# A helical minibinder against an Anaerolineae macro domain

The target is a macro domain-containing protein from an Anaerolineae bacterium: MPIHFVKGDICLTGAQSILLGLNARGQADVNPLETTLRDQHPVFFSEYRRMARNNALPTLWVFRESHPWFIGVVLRDSARGIIRLRLLEQALTTLRLEWQREGLESIAVAPLGDELEWPALKGLLEELLIYIPIPIFVYEEYIPGQKADEPKE

The starting design is a 67-residue minibinder: SPDREAERLARKLKRDSDELVALTALAGASDAEVRKAFRRYYKSNGVENPEGLVEEAVARVRAVKAQ

Backbone model:
Amino acid sequence: MPIHFVKGDICLTGAQSILLGLNARGQADVNPLETTLRDQHPVFFSEYRRMARNNALPTLWVFRESHPWFIGVVLRDSARGIIRLRLLEQALTTLRLEWQREGLESIAVAPLGDELEWPALKGLLEELLIYIPIPIFVYEEYIPGQKADEPKE
Amino acid sequence: SPDREAERLARKLKRDSDELVALTALAGASDAEVRKAFRRYYKSNGVENPEGLVEEAVARVRAVKAQ
Repeated sequence: MPIHFVKGDICLTGAQSILLGLNARGQADVNPLETTLRDQHPVFFSEYRRMARNNALPTLWVFRESHPWFIGVVLRDSARGIIRLRLLEQALTTLRLEWQREGLESIAVAPLGDELEWPALKGLLEELLIYIPIPIFVYEEYIPGQKADEPKE
Repeated sequence: SPDREAERLARKLKRDSDELVALTALAGASDAEVRKAFRRYYKSNGVENPEGLVEEAVARVRAVKAQ
């Protein structure tokens, strides 16, 4: 199953689920995409903060009380922390093993890192996501209002 | 205490720099790109006169790439 690297507004995705990189402390990051997602999905982010406070965030968190679903993966210690590659590898390996049991049918992956982190992240995503046999749309850049081309194959 | 704060910062900087070395090496970053990344990182963490640390990071990334 091919992985599709796209640019656009992930909030407009047709995918069943959005995969978000989270931090272990439940901290908000100040950026336009997260601000928009918090405004649109307050229940998810309230639950995220609660689970973070209780140290209860699992390696792979499938939140089904929204449309689209959210897949939360903890990738950083704090909002401004450097992404931890071991956590990313662990989360994506778990996703490969659990996607079918979790009922996942398609995934839009939110941008997981900044311009300095992205080249390494893209390579890992290519290596690890190719084994997941459902449509996956990796958003390289958030462009508000622009619907990305998400082929159905 | 100030000593405990300094120790926490030092551990954070080491952990983060190790991660940033790994990220930039994996990305195949040029020396210039590595310098930019580490300057931004150290400045955002309040490190004065980061240039010695930046050059040390360049050397570390080169070493990882050579493995």

The site spans two stretches of the target, D77 to R86 and D114 to L124, each part loop and part helix. Both mix charged side chains with nonpolar ones such as I82, L85 and L116. All structures and binding effects described here are inferred by computation, not observed.

## 1. E19→H and Y41→I

The binder's E19 lies in helix 1 and Y41 in helix 2. The starting design cannot be placed reliably on the target, so neither has known contacts. Relative to that design, the double variant is predicted to bind worse. Its placement is also uncertain, leaving no contacts to explain the decline.

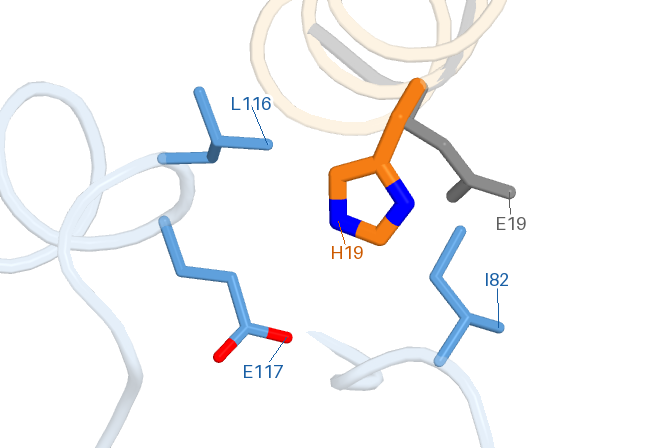
E19→H near target I82, L116 and E117, with the old binder overlaid on the new pose (old side chain gray, new one orange, target residues blue). Dashes in these pictures mark polar contacts in a single prediction; the discussion ignores those that don't recur across predictions.

## 2. V34→T and N45→E

Both mutations fall in helix 2 of the starting design, where contacts are undefined. The predicted outcome is a more stable complex, and this variant becomes the best design so far.

The binder now has a defined position on the target, yet neither T34 nor E45 makes a lasting contact there. The benefit may be indirect, perhaps through the helix or the overall charge, and cannot be assigned to either mutation alone.

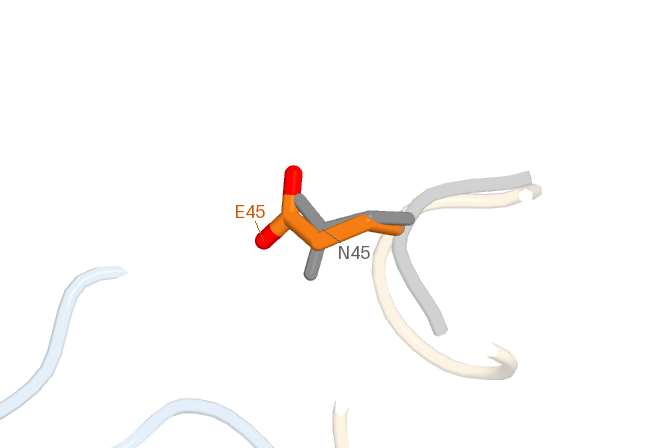
N45→E, with the old binder overlaid on the new pose and no target residue near enough to draw.

## 3. D16→E

In helix 1, binder D16 rests against target I82 and forms a salt bridge with R84, while lying near the similarly charged D77. I'd call D16→E a heavy loser for predicted binding.

The binder no longer settles in a reliable position. Since the charge is unchanged, the extra methylene may misplace the carboxylate between the target's R84 and D77.

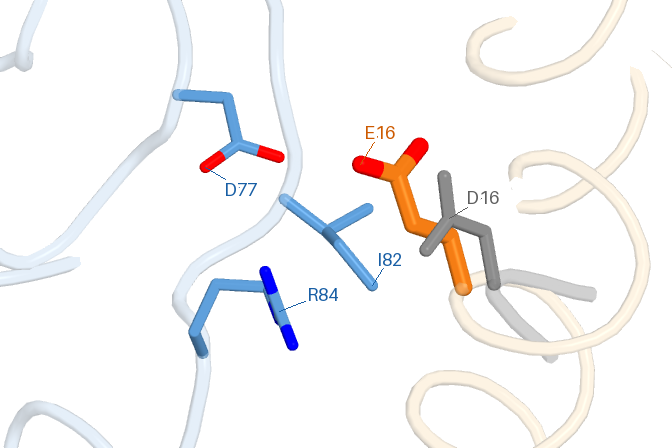
D16→E beside target D77, I82 and R84.

## 4. A37→F

Binder A37, in helix 2, just grazes target L116. A37→F yields a far looser binder in the model, with no dependable placement. Although a nearby leucine might seem to invite an aromatic partner, the rigid ring may not fit here.

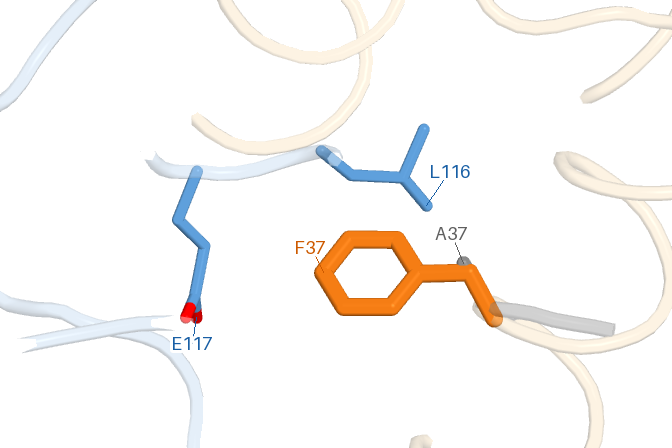
A37→F near target L116 and E117, with the variant overlaid on the earlier pose.

## 5. K12→E and D16→E

In helix 1, binder K12 pairs with target D77 and sits near the positive R84, while D16 pairs with R84 and touches I82. The computed result is much weaker binding.

The binding geometry becomes uncertain. Reversing the charge at position 12 could repel D77, but D16→E alone already causes a large drop, so this variant shows only that K12→E does not rescue it.

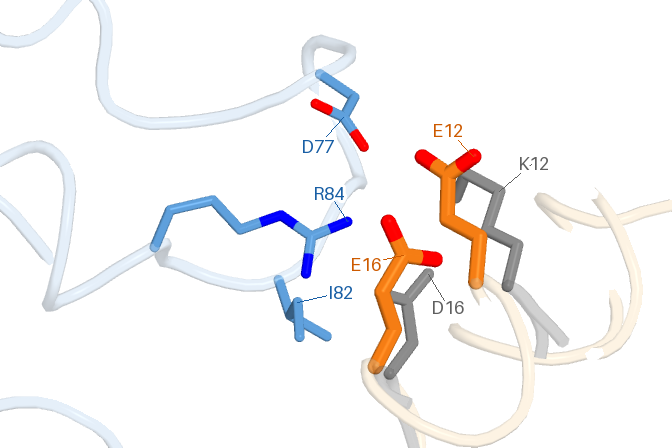
K12→E and D16→E near target D77, I82 and R84, with the variant overlaid on the earlier pose.

## 6. L26→K

Binder L26, late in helix 1, lies against target P119 and A120. Predicted binding by the L26→K variant resembles that of the best design so far, and the mutation is not kept.

K26 touches the same two residues. Its hydrocarbon stem probably stands in for leucine while the charged tip reaches water.

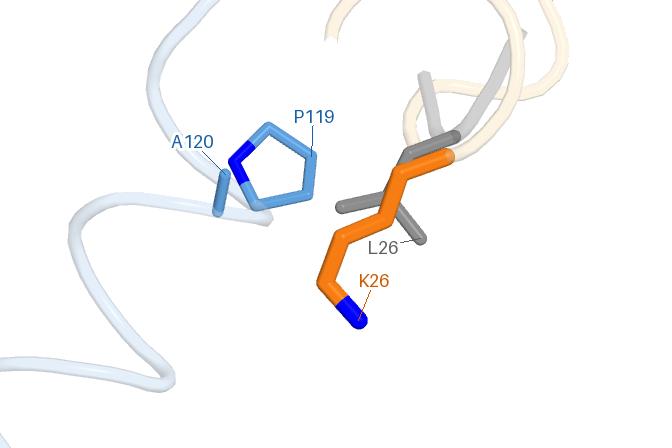
L26→K beside target P119 and A120.

## 7. D16→N and L23→F

Binder D16 holds its salt bridge to target R84, and L23, further along helix 1, lightly brushes I83, L85, L116 and A120. Relative to the best design so far, this variant is expected to bind far worse.

No clear arrangement of the complex emerges. Asparagine gives up the charge that pairs with R84, and phenylalanine may crowd the nonpolar patch; either or both could be responsible.

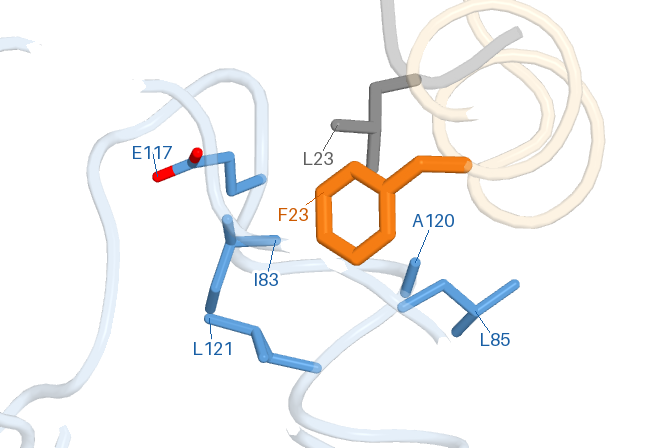
L23→F among target I83, L85, E117, A120 and L121.

## 8. R40→A

From helix 2, binder R40 makes a salt bridge with target D114. In the model, R40→A greatly destabilizes the complex and leaves the binder's position in doubt. Alanine has neither the reach nor the charge to engage D114, which suggests that this ion pair anchors helix 2.

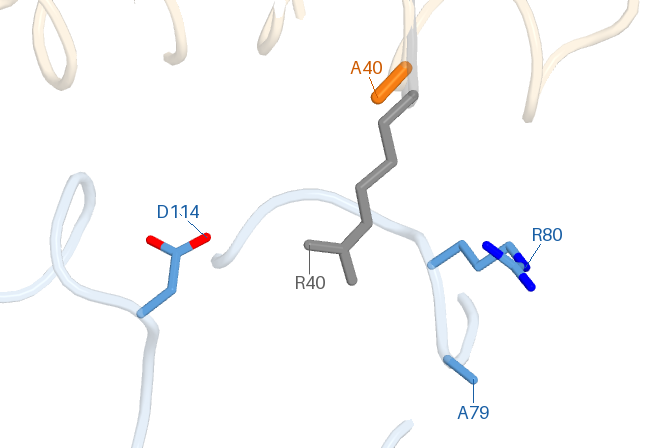
R40→A near target A79, R80 and D114.

## 9. R15→S

Binder R15, in helix 1, sits close to two other positive residues, target R84 and R86. I'd call R15→S a loser for predicted binding, and the variant docks ambiguously.

Removing apparent repulsion therefore does not help. The contacts do not explain this, though serine's weaker preference for helices may contribute.

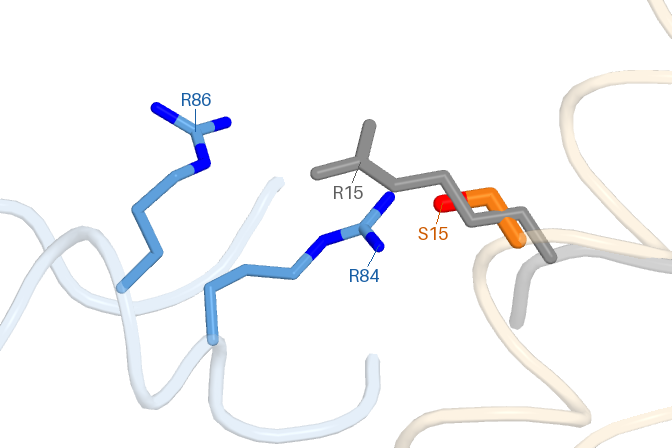
R15→S near target R84 and R86.

## 10. A37→K

This mutation replaces the binder alanine that skims target L116. A37→K yields a binder predicted to be about equivalent to the best design so far, and it is not carried forward.

K37 finds no consistent partner. The binder shifts, moving its D16 away from target D77 and its S44 off target R80. A long side chain is thus tolerated, perhaps because lysine can bend aside where phenylalanine cannot.

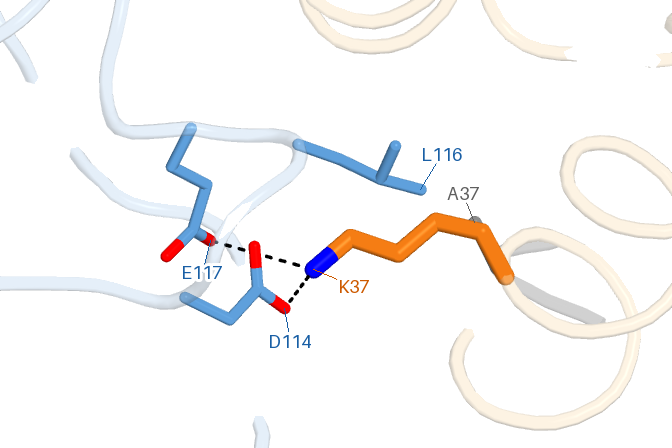
A37→K near target D114, L116 and E117.

## 11. A37→E

The same binder alanine, at the edge of target L116, now becomes acidic. The computed result is weaker binding, with no trustworthy placement. Glutamate is flexible like lysine, so the likely difference is charge: this stretch of the target carries D114, E115 and E117.

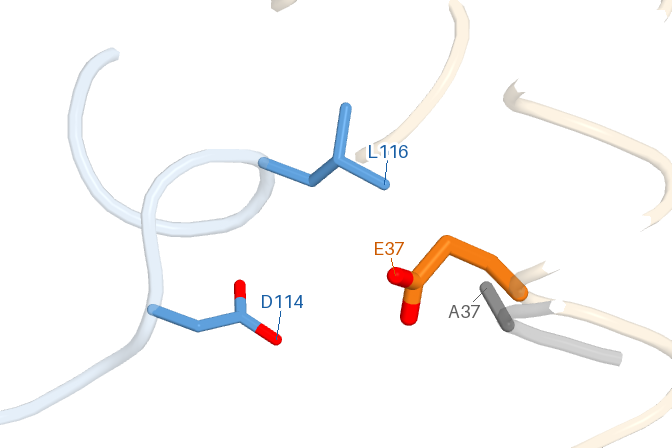
A37→E near target D114 and L116.

## 12. E19→Y

Binder E19, in helix 1, forms a salt bridge with target R84. Predicted binding by the E19→Y variant trails far behind the best design so far, and its position is unresolved. Tyrosine removes the negative charge and adds a bulky ring, probably undoing the pairing with R84.

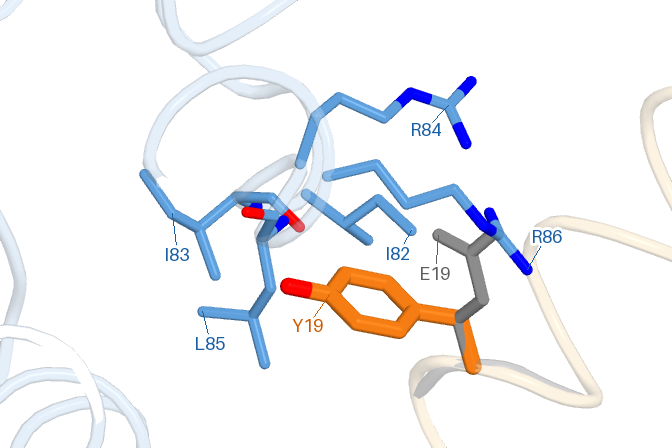
E19→Y along target I82 to R86, with the variant overlaid on the earlier pose.

## 13. R15→W

Binder R15, next to target R84 and R86, is exchanged for a large aromatic residue. Relative to the best design so far, the R15→W variant is predicted to bind worse, again without a settled placement.

Tryptophan can stack against arginines, but no such benefit appears. Both a small and a large neutral replacement fall short, hinting that arginine's charge or flexible reach is useful.

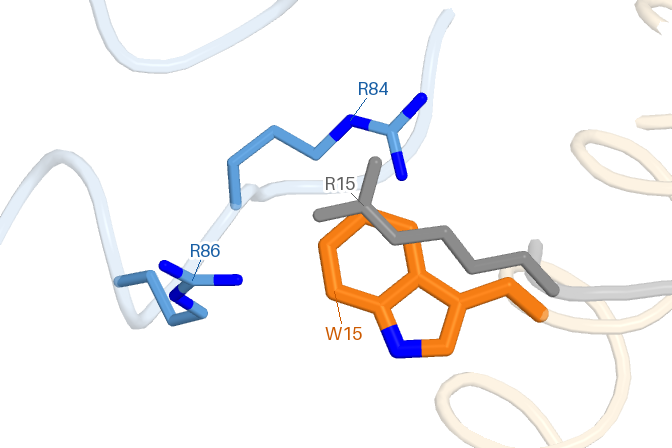
R15→W near target R84 and R86.

## 14. A27→G

Binder A27, at the end of helix 1, presses against target L116. A27→G is predicted to stabilize the complex, and the variant becomes the best design so far.

G27 makes only glancing contact with target P119 and A120, but the interface rearranges. Binder E19 now lies against R84 and hydrogen-bonds to the backbone of L85, while L23 meets A120. The binder's K12 and D16 lose their salt bridges to D77 and R84, and its L26 leaves P119. Removing the methyl group may let the helix settle into a better fit, worth more than the lost ion pairs.

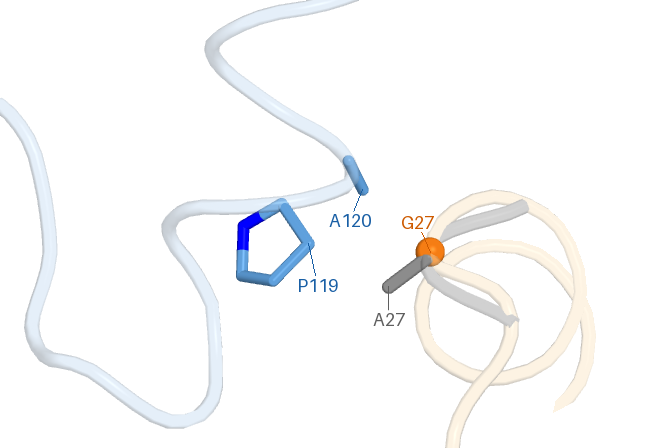
A27→G near target P119 and A120, with the old binder overlaid on the new pose.

## 15. E19→K

Binder E19 now rests on target R84, pairs with its charge and hydrogen-bonds to the L85 backbone. I'd call E19→K a severe loser for predicted binding.

The complex loses its defined geometry. Lysine brings a positive charge to R84 and cannot accept a backbone hydrogen bond. Together with the tyrosine result, this suggests that the carboxylate is what matters.

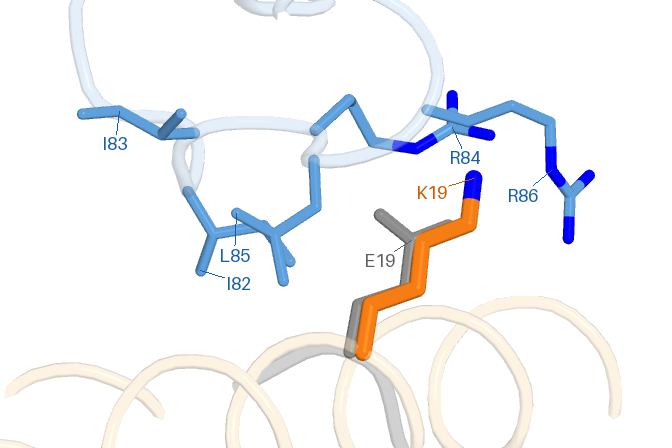
E19→K along target I82 to R86, with the variant overlaid on the earlier pose.

## 16. A29→L

Binder A29, in the loop between helices 1 and 2, has no persistent contact with the target. A29→L yields a tighter binder in the model and is kept.

L29 reaches target L116, while binder L23 trades contact with A120 for E117. The longer nonpolar side chain probably helps by covering L116 from the loop.

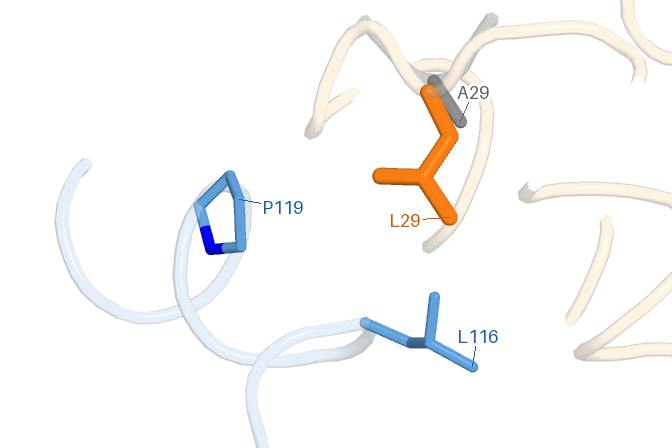
A29→L near target L116 and P119.

## What this target wants from a binder

The best design overall carries V34→T, N45→E, A27→G and A29→L: SPDREAERLARKLKRDSDELVALTALGGLSDAETRKAFRRYYKSEGVENPEGLVEEAVARVRAVKAQ

Its interface is modelled with confidence, and it is predicted to bind far better than the starting design.

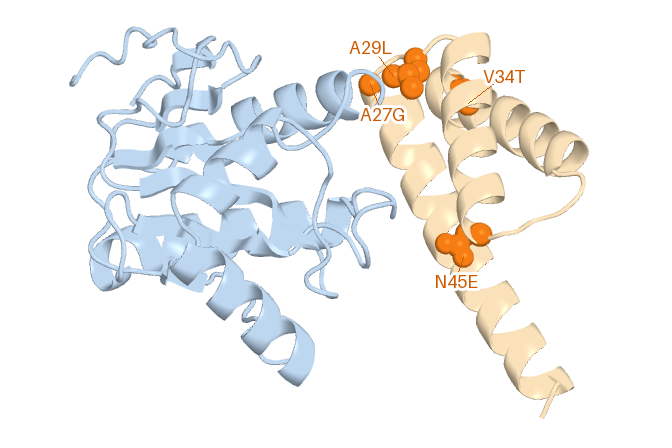
The final complex, with the target pale blue, the binder pale orange and the side chains that differ from the start as orange spheres.

The predictions favor nonpolar contacts framed by well-placed charges. Binder L20 and Y41 cover target I82, and L23 lies against I83, L85 and E117. Binder L26 meets A120 and L124, though lysine served about as well there in an earlier design. Target L116 is surrounded by the binder's L29, E33 and K36, with leucine preferred to alanine at 29 and glycine to alanine at 27.

Among the charges, the models favor glutamate at binder position 19, for target R84 and the L85 backbone, and arginine at 40, for D114. They also favor the short aspartate at 16, against I82, and arginine at 15, which ends up paired with D77. Binder K36 adds a salt bridge to E115. T34 and E45 are favored as a pair, without steady target contact.

The predictions argue against lengthening D16, neutralizing R15 or R40, putting tyrosine or lysine at 19, and placing phenylalanine or glutamate at 37.